The binder covered a long, mostly helical surface of a phage capsid protein from Lactobacillus, where leucines and other nonpolar residues lay among amides and charged side chains. The binder was a 63-residue minibinder with two helices joined by a loop.

Target sequence: MDRDFLKKLGLTDEIADKVMDQHDKDVQQLKDNNAELQSTNDSLNEQITSNAKQLKDLKKVAGDNEELQAKLDKAMSDSQEREKKLKDQIATQRKNFAVGNALRDAGAKNSKAVEALLDLDKVSLDDNGQLIGISDQIDNIKKSDSYLFNSESKPNVEFGAKGNPSNTDNKGEKSIVDIIQANMEKGK

Starting binder: MEDLIEAQIELLEEMLKSGDVSPRFREAAQQLLQQLQQMQQLLGAMQRMMRRQRARRRRRRRR

Modelled complex:
């Protein structure tokens, strides 16, 4: 969404400024929330690892006390189960966030709507934080459900060559923005 | 997962209440209890942040 698009819809400069100010606040809040989530996830991972080590150390300090040893063995088993569950949840959070970013970068108007069309089982997040298996799926969804994407979300439209008026660059890839623009030109 | 943290807290408190643990064990167990309480706070904060992101779209209180 940008100011020029709002002005094409007939909004005054003052109203367009207010919409863009609210949009910038919303984007900044999302960035801040994600950074806090990642920091919280990192802290939780560190504490889970430390928890497991501290249980082992406590077991050594318990010595020959069989009652404490049995209770600590159970606590260690529970800690391992908790570690697996939390690590799976953190990995899912990180993947979902990366998918949402990739969909917004690709121009999705509603990241959740496009995400529902993805096969997330075929998408993975590698150790460097890069998504694998998503680009072909996004390209296919752009072909089948182009109305879910903005054509103007690409800053380098000149390379997309989709700035061509006929626009279809080929084979019916169109965004809802392209369709709206074509209709407005016809109506004027 | 909150249940597992709570169960571990209760277990450690029960061990400390028995009164037959060494001072070194007591100190180590108390440090672990403090860490578990901090983990509960971080997990709660994480769950609240996740609900806020979902609520931007649908305004839901999740179970």
């Amino acid at each position: 969404m940008d100011r020029d698009f709002l002005k094409k819809l007939g909004l005054t400069d003052e109203i367009a400024d207010k919409v863009m100010d609210q949009h910038d606040k919303d984007v900044q809040q999302l960035k801040d929330n994600n950074a806090e989530l990642q920091s919280t996830n990192d802290s939780l991972n560190e504490q889970i690892t430390s928890n497991a080590k501290q249980l082992k150390d406590l077991k050594k300090v318990a010595g020959d006390n069989e009652e404490l040893q049995a209770k600590l063995d159970k606590a260690m088993s529970d800690s391992q189960e908790r570690e697996k569950k939390l690590k799976d949840q953190i990995a899912t959070q990180r993947k979902n966030f990366a998918v949402g970013n990739a969909l917004r970068d690709a121009g999705a108007k509603n990241s959740k709507a496009v995400e529902a069309l993805l096969d997330l089982d075929k998408v993975s997040l590698d150790d460097n934080g890069q998504l694998i298996g998503i680009s072909d799926q996004i390209d296919n969804i752009k072909k089948s459900d182009s109305y879910l994407f903005n054509s103007e979300s690409k800053p380098n439209v000149e390379f997309g060559a989709k700035g061509n008026p006929s626009n279809t660059d080929n084979k019916g890839e169109k965004s809802i923005v392209d369709i709206i623009q074509a209709n407005m030109e016809k109506g004027k | 997962m909150e249940d597992l943290i709570e169960a571990q807290i209760e277990l450690l408190e029960e061990m400390l209440k028995s009164g037959d643990v060494s001072p070194r064990f007591r100190e180590a167990a108390q440090q672990l209890l403090q860490q578990l309480q901090q983990m509960q706070q971080l997990l709660g904060a994480m769950q609240r942040m996740m609900r806020r992101q979902r609520a931007r779209r649908r305004r839901r209180r999740r179970r």

All structures and binding outcomes described here were computational predictions, and none was measured. Each trial mutated the best design so far, called the incumbent, and was compared with it.

## Trial 1: Met15Asp

Met15Asp, in the binder's first helix, was predicted to destabilize the complex. The methionine had rested against target Leu68, Lys71 and Leu72, whereas the variant could not be placed reliably on the target. A short, charged side chain was probably a poor match for the leucines, even with a lysine nearby. The starting design remained the incumbent.

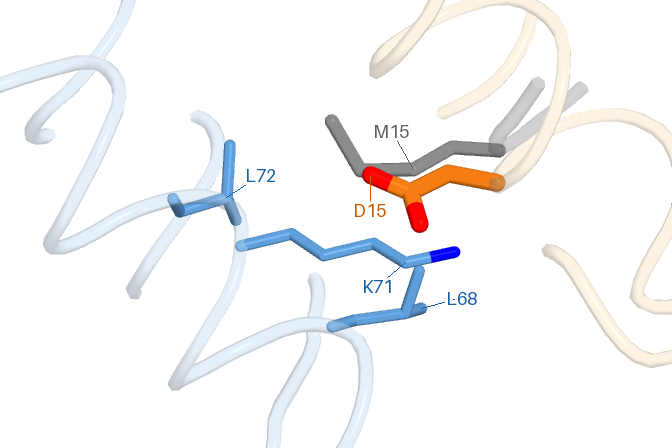
Met15Asp overlaid on the earlier pose beside target Leu68, Lys71 and Leu72, with the old side chain gray, the new one orange and target residues blue. In every panel, a dashed line is a polar contact in that particular model; the text counts only contacts that most of the models share.

## Trial 2: Ala28Met

Ala28Met, in the second helix, was computed to be favorable. Alanine had only grazed target Leu58, but methionine reached Asp57, Leu58 and Val61. The longer, flexible side chain plausibly covered nonpolar surface that a methyl group had left open. This variant became the incumbent.

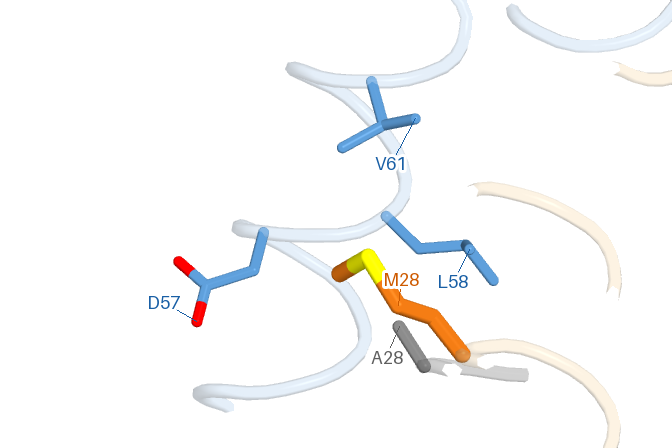
Ala28Met with target Asp57, Leu58 and Val61.

## Trial 3: Met1Trp/Gln35Leu/Leu42Phe

Together, Met1Trp/Gln35Leu/Leu42Phe were expected to hurt binding severely. In the incumbent, Met1 at the binder's N-terminus touched target Arg82, Lys85 and Leu86. In the second helix, Gln35 lay against target Gln47 and hydrogen-bonded to Ser50, Gln54 and the backbone of Asn51, while Leu42 met Ser43 and Leu44.

No dependable binding arrangement emerged for the variant. Leucine cannot make glutamine's side-chain hydrogen bonds, and the aromatic rings may have been too bulky, but the damage could not be assigned to any one mutation. All three were discarded.

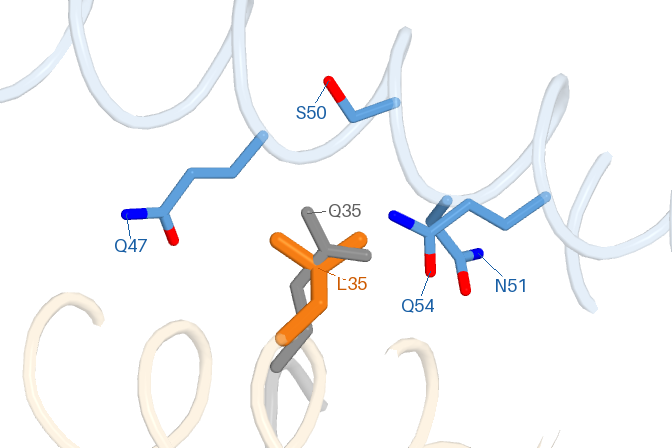
Gln35Leu with target Gln47, Ser50, Asn51 and Gln54.

## Trial 4: Met1Ile

Met1Ile alone was computed to be strongly unfavorable. Where methionine had lain along target Arg82, Lys85 and Leu86, the isoleucine variant gave no trustworthy model of the complex. An unbranched chain may have fitted better there, although the contacts hardly explained so large an effect at a terminus. Met1 was retained.

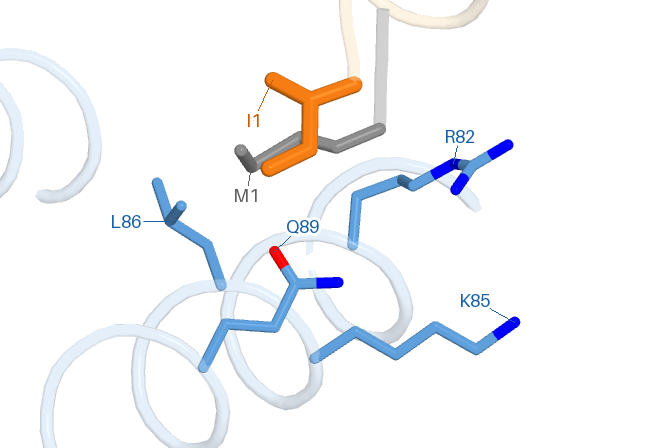
Met1Ile with target Arg82, Lys85, Leu86 and Gln89.

## Trial 5: Arg24Met

Arg24Met, early in the second helix, was expected to hurt binding. Both side chains touched target Val61, and the only contact lost was a distant one, between binder Gln53 and target Asn33. The local contacts offered no clear explanation, and the arginine stayed.

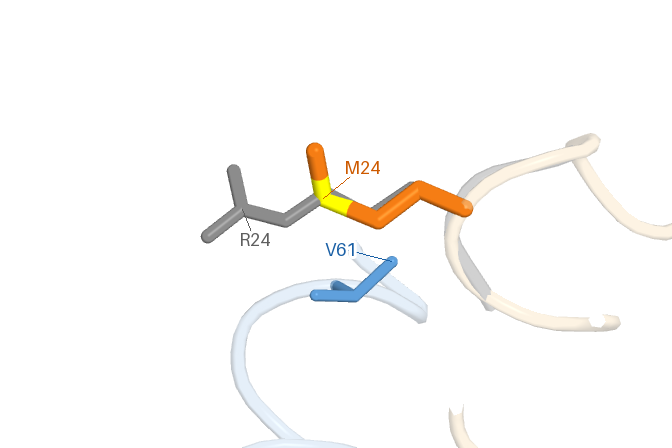
Arg24Met near target Val61, with the old binder overlaid on the new pose.

## Trial 6: Met15Leu

Met15Leu was predicted to destabilize the complex. Leucine kept methionine's contact with target Leu68 but no longer reached Lys71 or Leu72, and contacts elsewhere were both gained and lost. Taken with the aspartate result, this suggested that the position needed length as well as nonpolar character. The incumbent was unchanged.

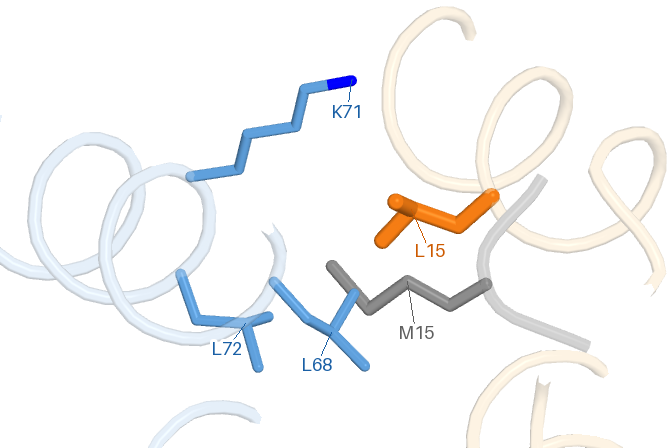
Met15Leu with target Leu68, Lys71 and Leu72.

## Trial 7: Phe25Lys

A large destabilization of the complex was predicted for Phe25Lys, in the second helix. The phenyl ring had occupied a nonpolar patch formed by target Leu58, Val61, Ala62, Leu68 and Leu72. With lysine, the binder's position became uncertain. Replacing a broad ring with a narrow, charged chain probably sacrificed close packing and made burial costly. The mutation was dropped.

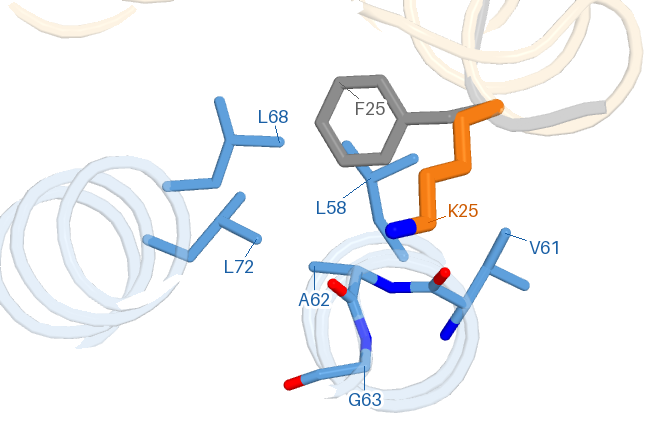
Phe25Lys overlaid on the earlier pose among target Leu58, Val61, Ala62, Leu68 and Leu72.

## Trial 8: Leu4Met

Leu4Met, in the first helix, was computed to be roughly neutral. Methionine lay against target Asp78, Glu81 and Arg82, just as leucine had. Either side chain apparently could cover the carbon portions of these charged residues, and the incumbent kept Leu4.

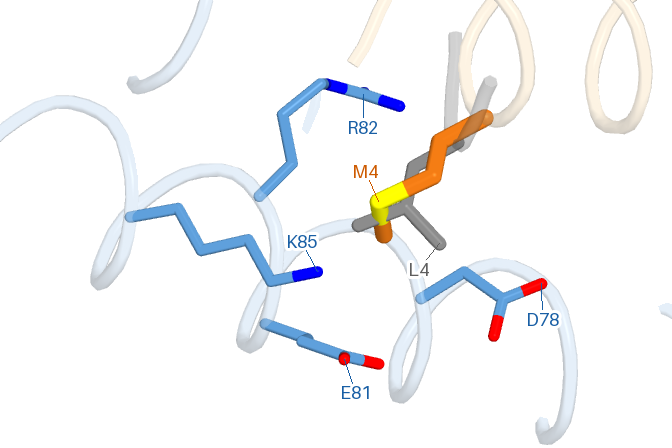
Leu4Met with target Asp78, Glu81, Arg82 and Lys85.

## Trial 9: Met49Leu

Met49Leu, far along the second helix, was predicted to stabilize the complex greatly. Methionine had touched target Glu36, Leu37 and Thr40. Leucine kept Glu36 and Leu37, gave up Thr40 and added a hydrogen bond to Asn33 through its own backbone.

Elsewhere, binder Gln35 gained a hydrogen bond to target Gln47, and binder Leu4 and Met39 reached target Lys85 and Arg82, respectively, while binder Gln53 lost Asn33. The more compact, helix-favoring leucine may have let the whole binder seat better. This variant became the incumbent.

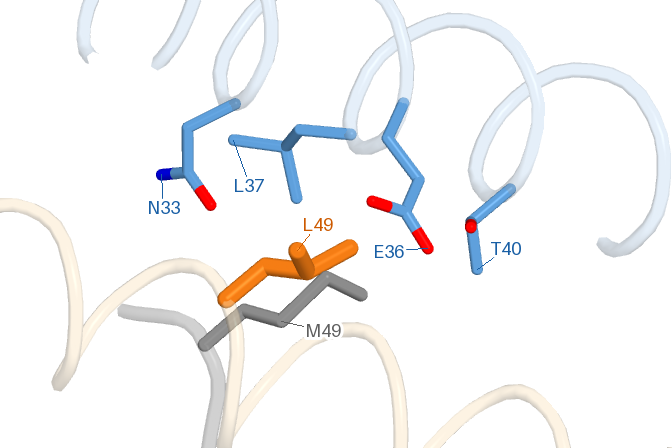
Met49Leu with target Asn33, Glu36, Leu37 and Thr40.

## Trial 10: Leu32Met/Arg57Thr/Arg61Gln

The combination Leu32Met/Arg57Thr/Arg61Gln was computed to be strongly unfavorable. Leu32, in the second helix, had met target Asn51, Gln54 and Leu55, and methionine lost Asn51. Toward the binder's C-terminus, Arg57 had only brushed target Glu115, and neither its replacement nor either residue at position 61 made a lasting contact.

Binder Gln35 also lost its hydrogen bond to the backbone of target Asn51, and binder Leu4 and Gln8 lost packing contacts. Looser central packing was one possible cause, but the loss of positive charge was not tested separately. None of the mutations was kept.

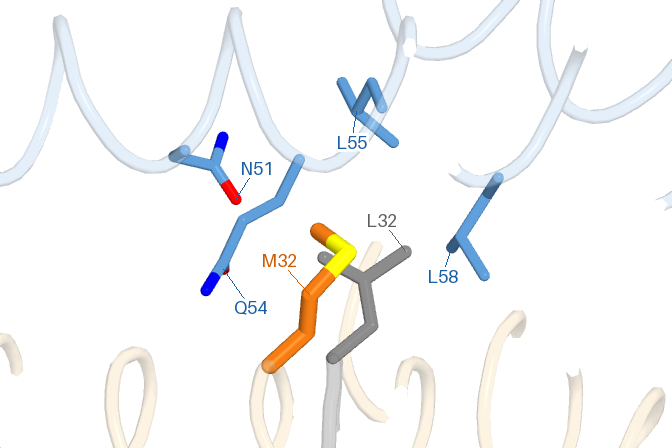
Leu32Met with target Asn51, Gln54, Leu55 and Leu58.

## Trial 11: Leu12Phe/Met39Glu/Ala45Glu

Leu12Phe/Met39Glu/Ala45Glu was expected to help binding. In the first helix, Leu12 had scarcely reached target Leu58, whereas phenylalanine pressed against both Leu55 and Leu58. In the second helix, Glu39 preserved methionine's packing with target Gln47 and Ile48, added a hydrogen bond to Asn51 and turned a simple contact with Arg82 into a salt bridge. Glu45 met target Thr40 more fully than alanine had, but brought its negative charge close to Glu36.

Better nonpolar coverage and the new charge pair may have outweighed that repulsion and the loss of a hydrogen bond between binder Gln8 and target Asn51. The separate contributions were unknown, and all three mutations entered the incumbent.

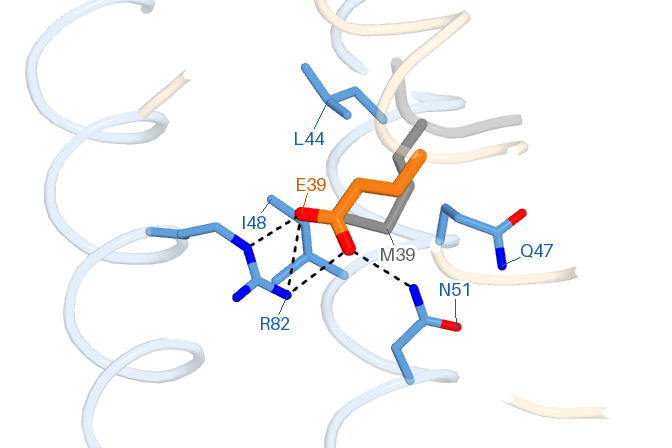
Met39Glu with target Leu44, Gln47, Ile48, Asn51 and Arg82.

## Trial 12: Gln53Asn

Gln53Asn, late in the second helix, was expected to make little difference. Glutamine had skimmed target Leu30, Asn33, Asn34, Leu37 and Phe97. The shorter asparagine settled against Asn33 and hydrogen-bonded to its backbone, and binder Arg52 also gained contact with Asn33. A hydrogen bond at the interface edge may do little more than replace one to water. Gln53 stayed.

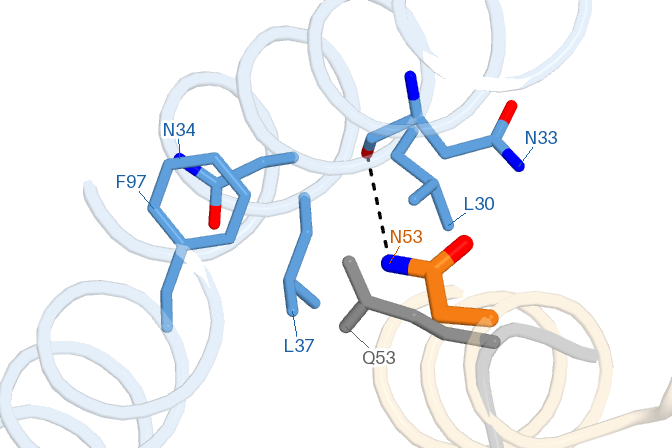
Gln53Asn with target Leu30, Asn33, Asn34, Leu37 and Phe97.

## Trial 13: Glu39Arg

Glu39Arg was predicted to destabilize the complex severely. Glutamate had bonded to target Asn51 and Arg82 while lying against Gln47 and Ile48, and the arginine variant had no credible placement. Because neutral methionine had been accommodated earlier, repulsion from Arg82 or crowding seemed a likelier cause than the missing salt bridge alone. Glu39 was retained.

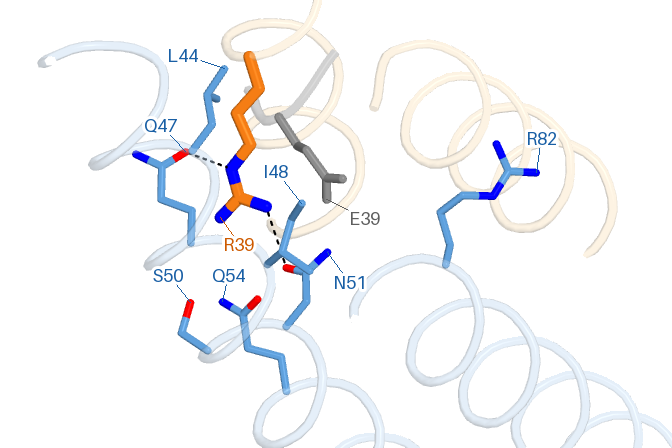
Glu39Arg with target Gln47, Ile48, Asn51 and Arg82.

## Trial 14: Leu11Lys

For Leu11Lys, in the first helix, the computed effect was negligible. Leucine's contact with target Lys71 disappeared, the new lysine sat near the like charge of Lys74, and binder Leu4 lost target Asp78. The position was perhaps exposed enough for water to soften the repulsion. The incumbent kept Leu11.

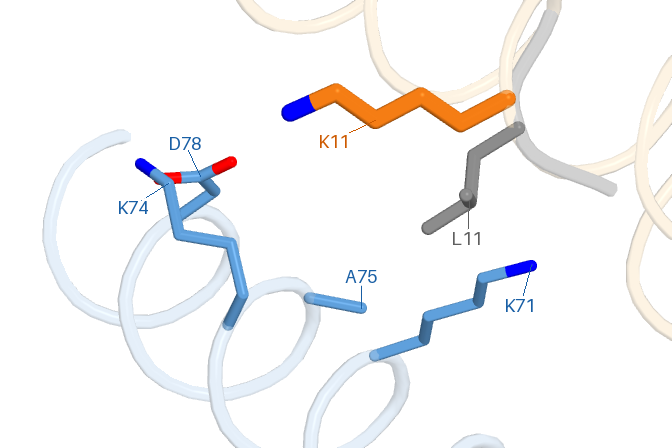
Leu11Lys with target Lys71, Lys74, Ala75 and Asp78.

## Trial 15: Arg58Lys

Arg58Lys was expected neither to help nor to hurt. Near the end of the second helix, neither side chain engaged the target consistently, and the exchange preserved the charge. It was not adopted.

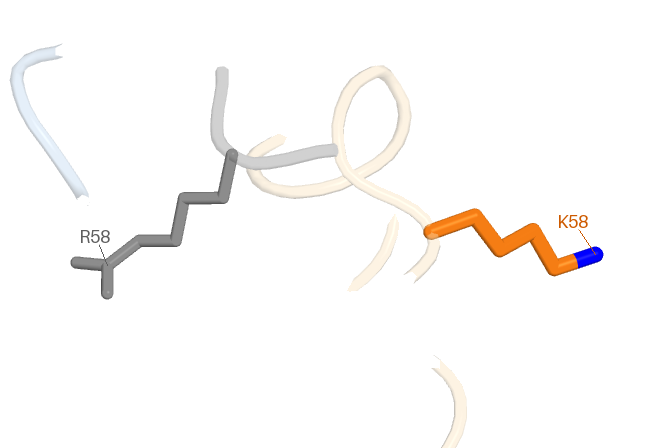
Arg58Lys, with the old binder overlaid on the new pose and no target residue close enough to draw.

## Trial 16: Phe25His

Phe25His was computed to be highly unfavorable. Histidine still touched target Leu58, Val61, Ala62 and Leu68, and it hydrogen-bonded to the backbone of Val61, but it lost Leu72. Binder Phe12 gained target Leu72 and Ala75, while binder Leu4, Met15 and Val21 each lost contact with a neighbor. The smaller, more polar ring probably suited the patch too poorly for a hydrogen bond to compensate. Phe25 remained.

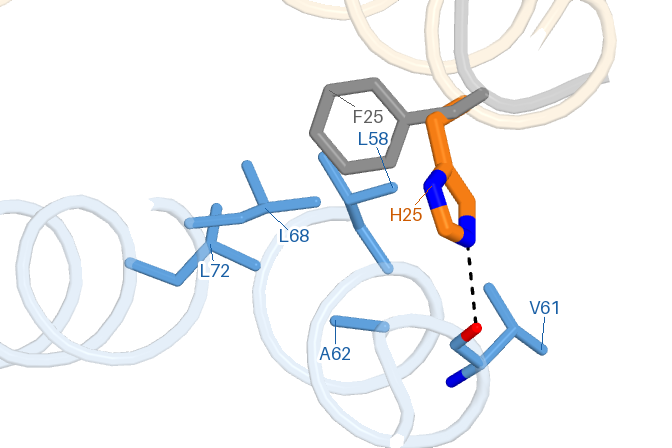
Phe25His with target Leu58, Val61, Ala62, Leu68 and Leu72.

## Trial 17: Phe25Asp

Phe25Asp was expected to hurt binding greatly. With a small carboxylate replacing the ring that had spanned target Leu58, Val61, Ala62, Leu68 and Leu72, no convincing complex was obtained. Together with the lysine result, this implied that the patch disfavored charge of either sign. The incumbent stood.

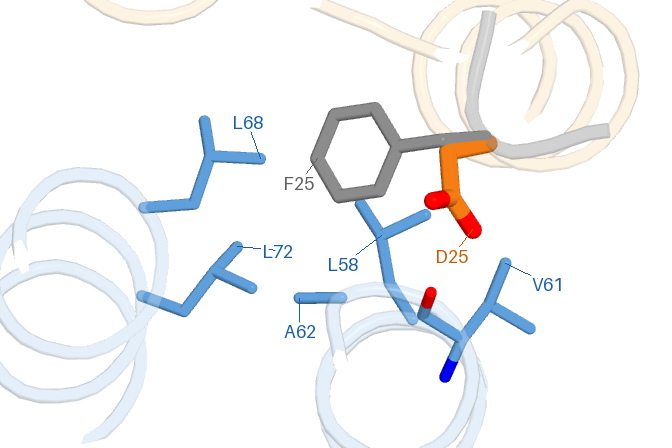
Phe25Asp overlaid on the earlier pose among target Leu58, Val61, Ala62, Leu68 and Leu72.

## Trial 18: Phe25Trp

Phe25Trp was predicted to leave the stability of the complex about the same. Tryptophan preserved phenylalanine's contacts with target Leu58, Val61, Ala62, Leu68 and Leu72 and added a hydrogen bond to the backbone of Leu58. Binder Asp20, Leu32 and Arg56 also gained contacts, with no net benefit. A large, mainly nonpolar ring thus seemed to be what mattered, and phenylalanine was kept.

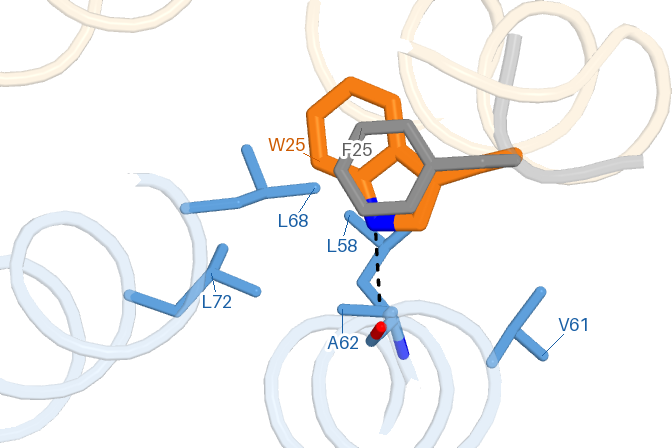
Phe25Trp with target Leu58, Val61, Ala62, Leu68 and Leu72.

## The final design and the target's preferences

The best design was the incumbent from trial 11, carrying Leu12Phe/Ala28Met/Met39Glu/Ala45Glu/Met49Leu. It had a confidently modelled interface and was predicted to bind far better than the starting design.

Final binder: MEDLIEAQIELFEEMLKSGDVSPRFREMAQQLLQQLQQEQQLLGEMQRLMRRQRARRRRRRRR

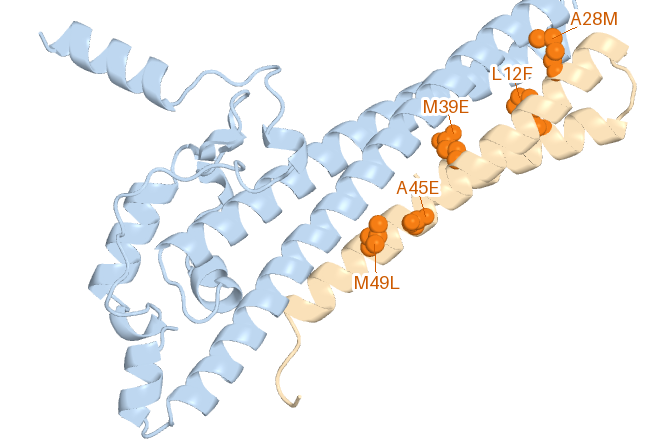
The final complex, with the target pale blue, the binder pale orange and side chains that differ from the start shown as orange spheres.

The predictions favored thorough nonpolar coverage of the target surface from Leu55 to Leu72. This meant phenylalanine or tryptophan at binder position 25 and the reach of methionine at positions 15 and 28. At the other end of the interface, leucine at position 49, against target Glu36 and Leu37, gave the largest predicted gain.

Between these sites, the favored design placed binder Leu32 against target Leu55, Gln35 within hydrogen-bonding distance of target Gln47, and Glu39 opposite target Asn51 and Arg82. Support for Leu32, Gln35 and Phe12, and for glutamate over methionine at position 39, came from combined mutations and was less certain. Binder positions 4, 11, 53 and 58 tolerated the substitutions tried.

The predictions argued against charged or small polar side chains at binder position 25, shorter ones at position 15 and arginine at position 39. They also favored leaving Met1 and Arg24 in place, for reasons the contacts did not make clear.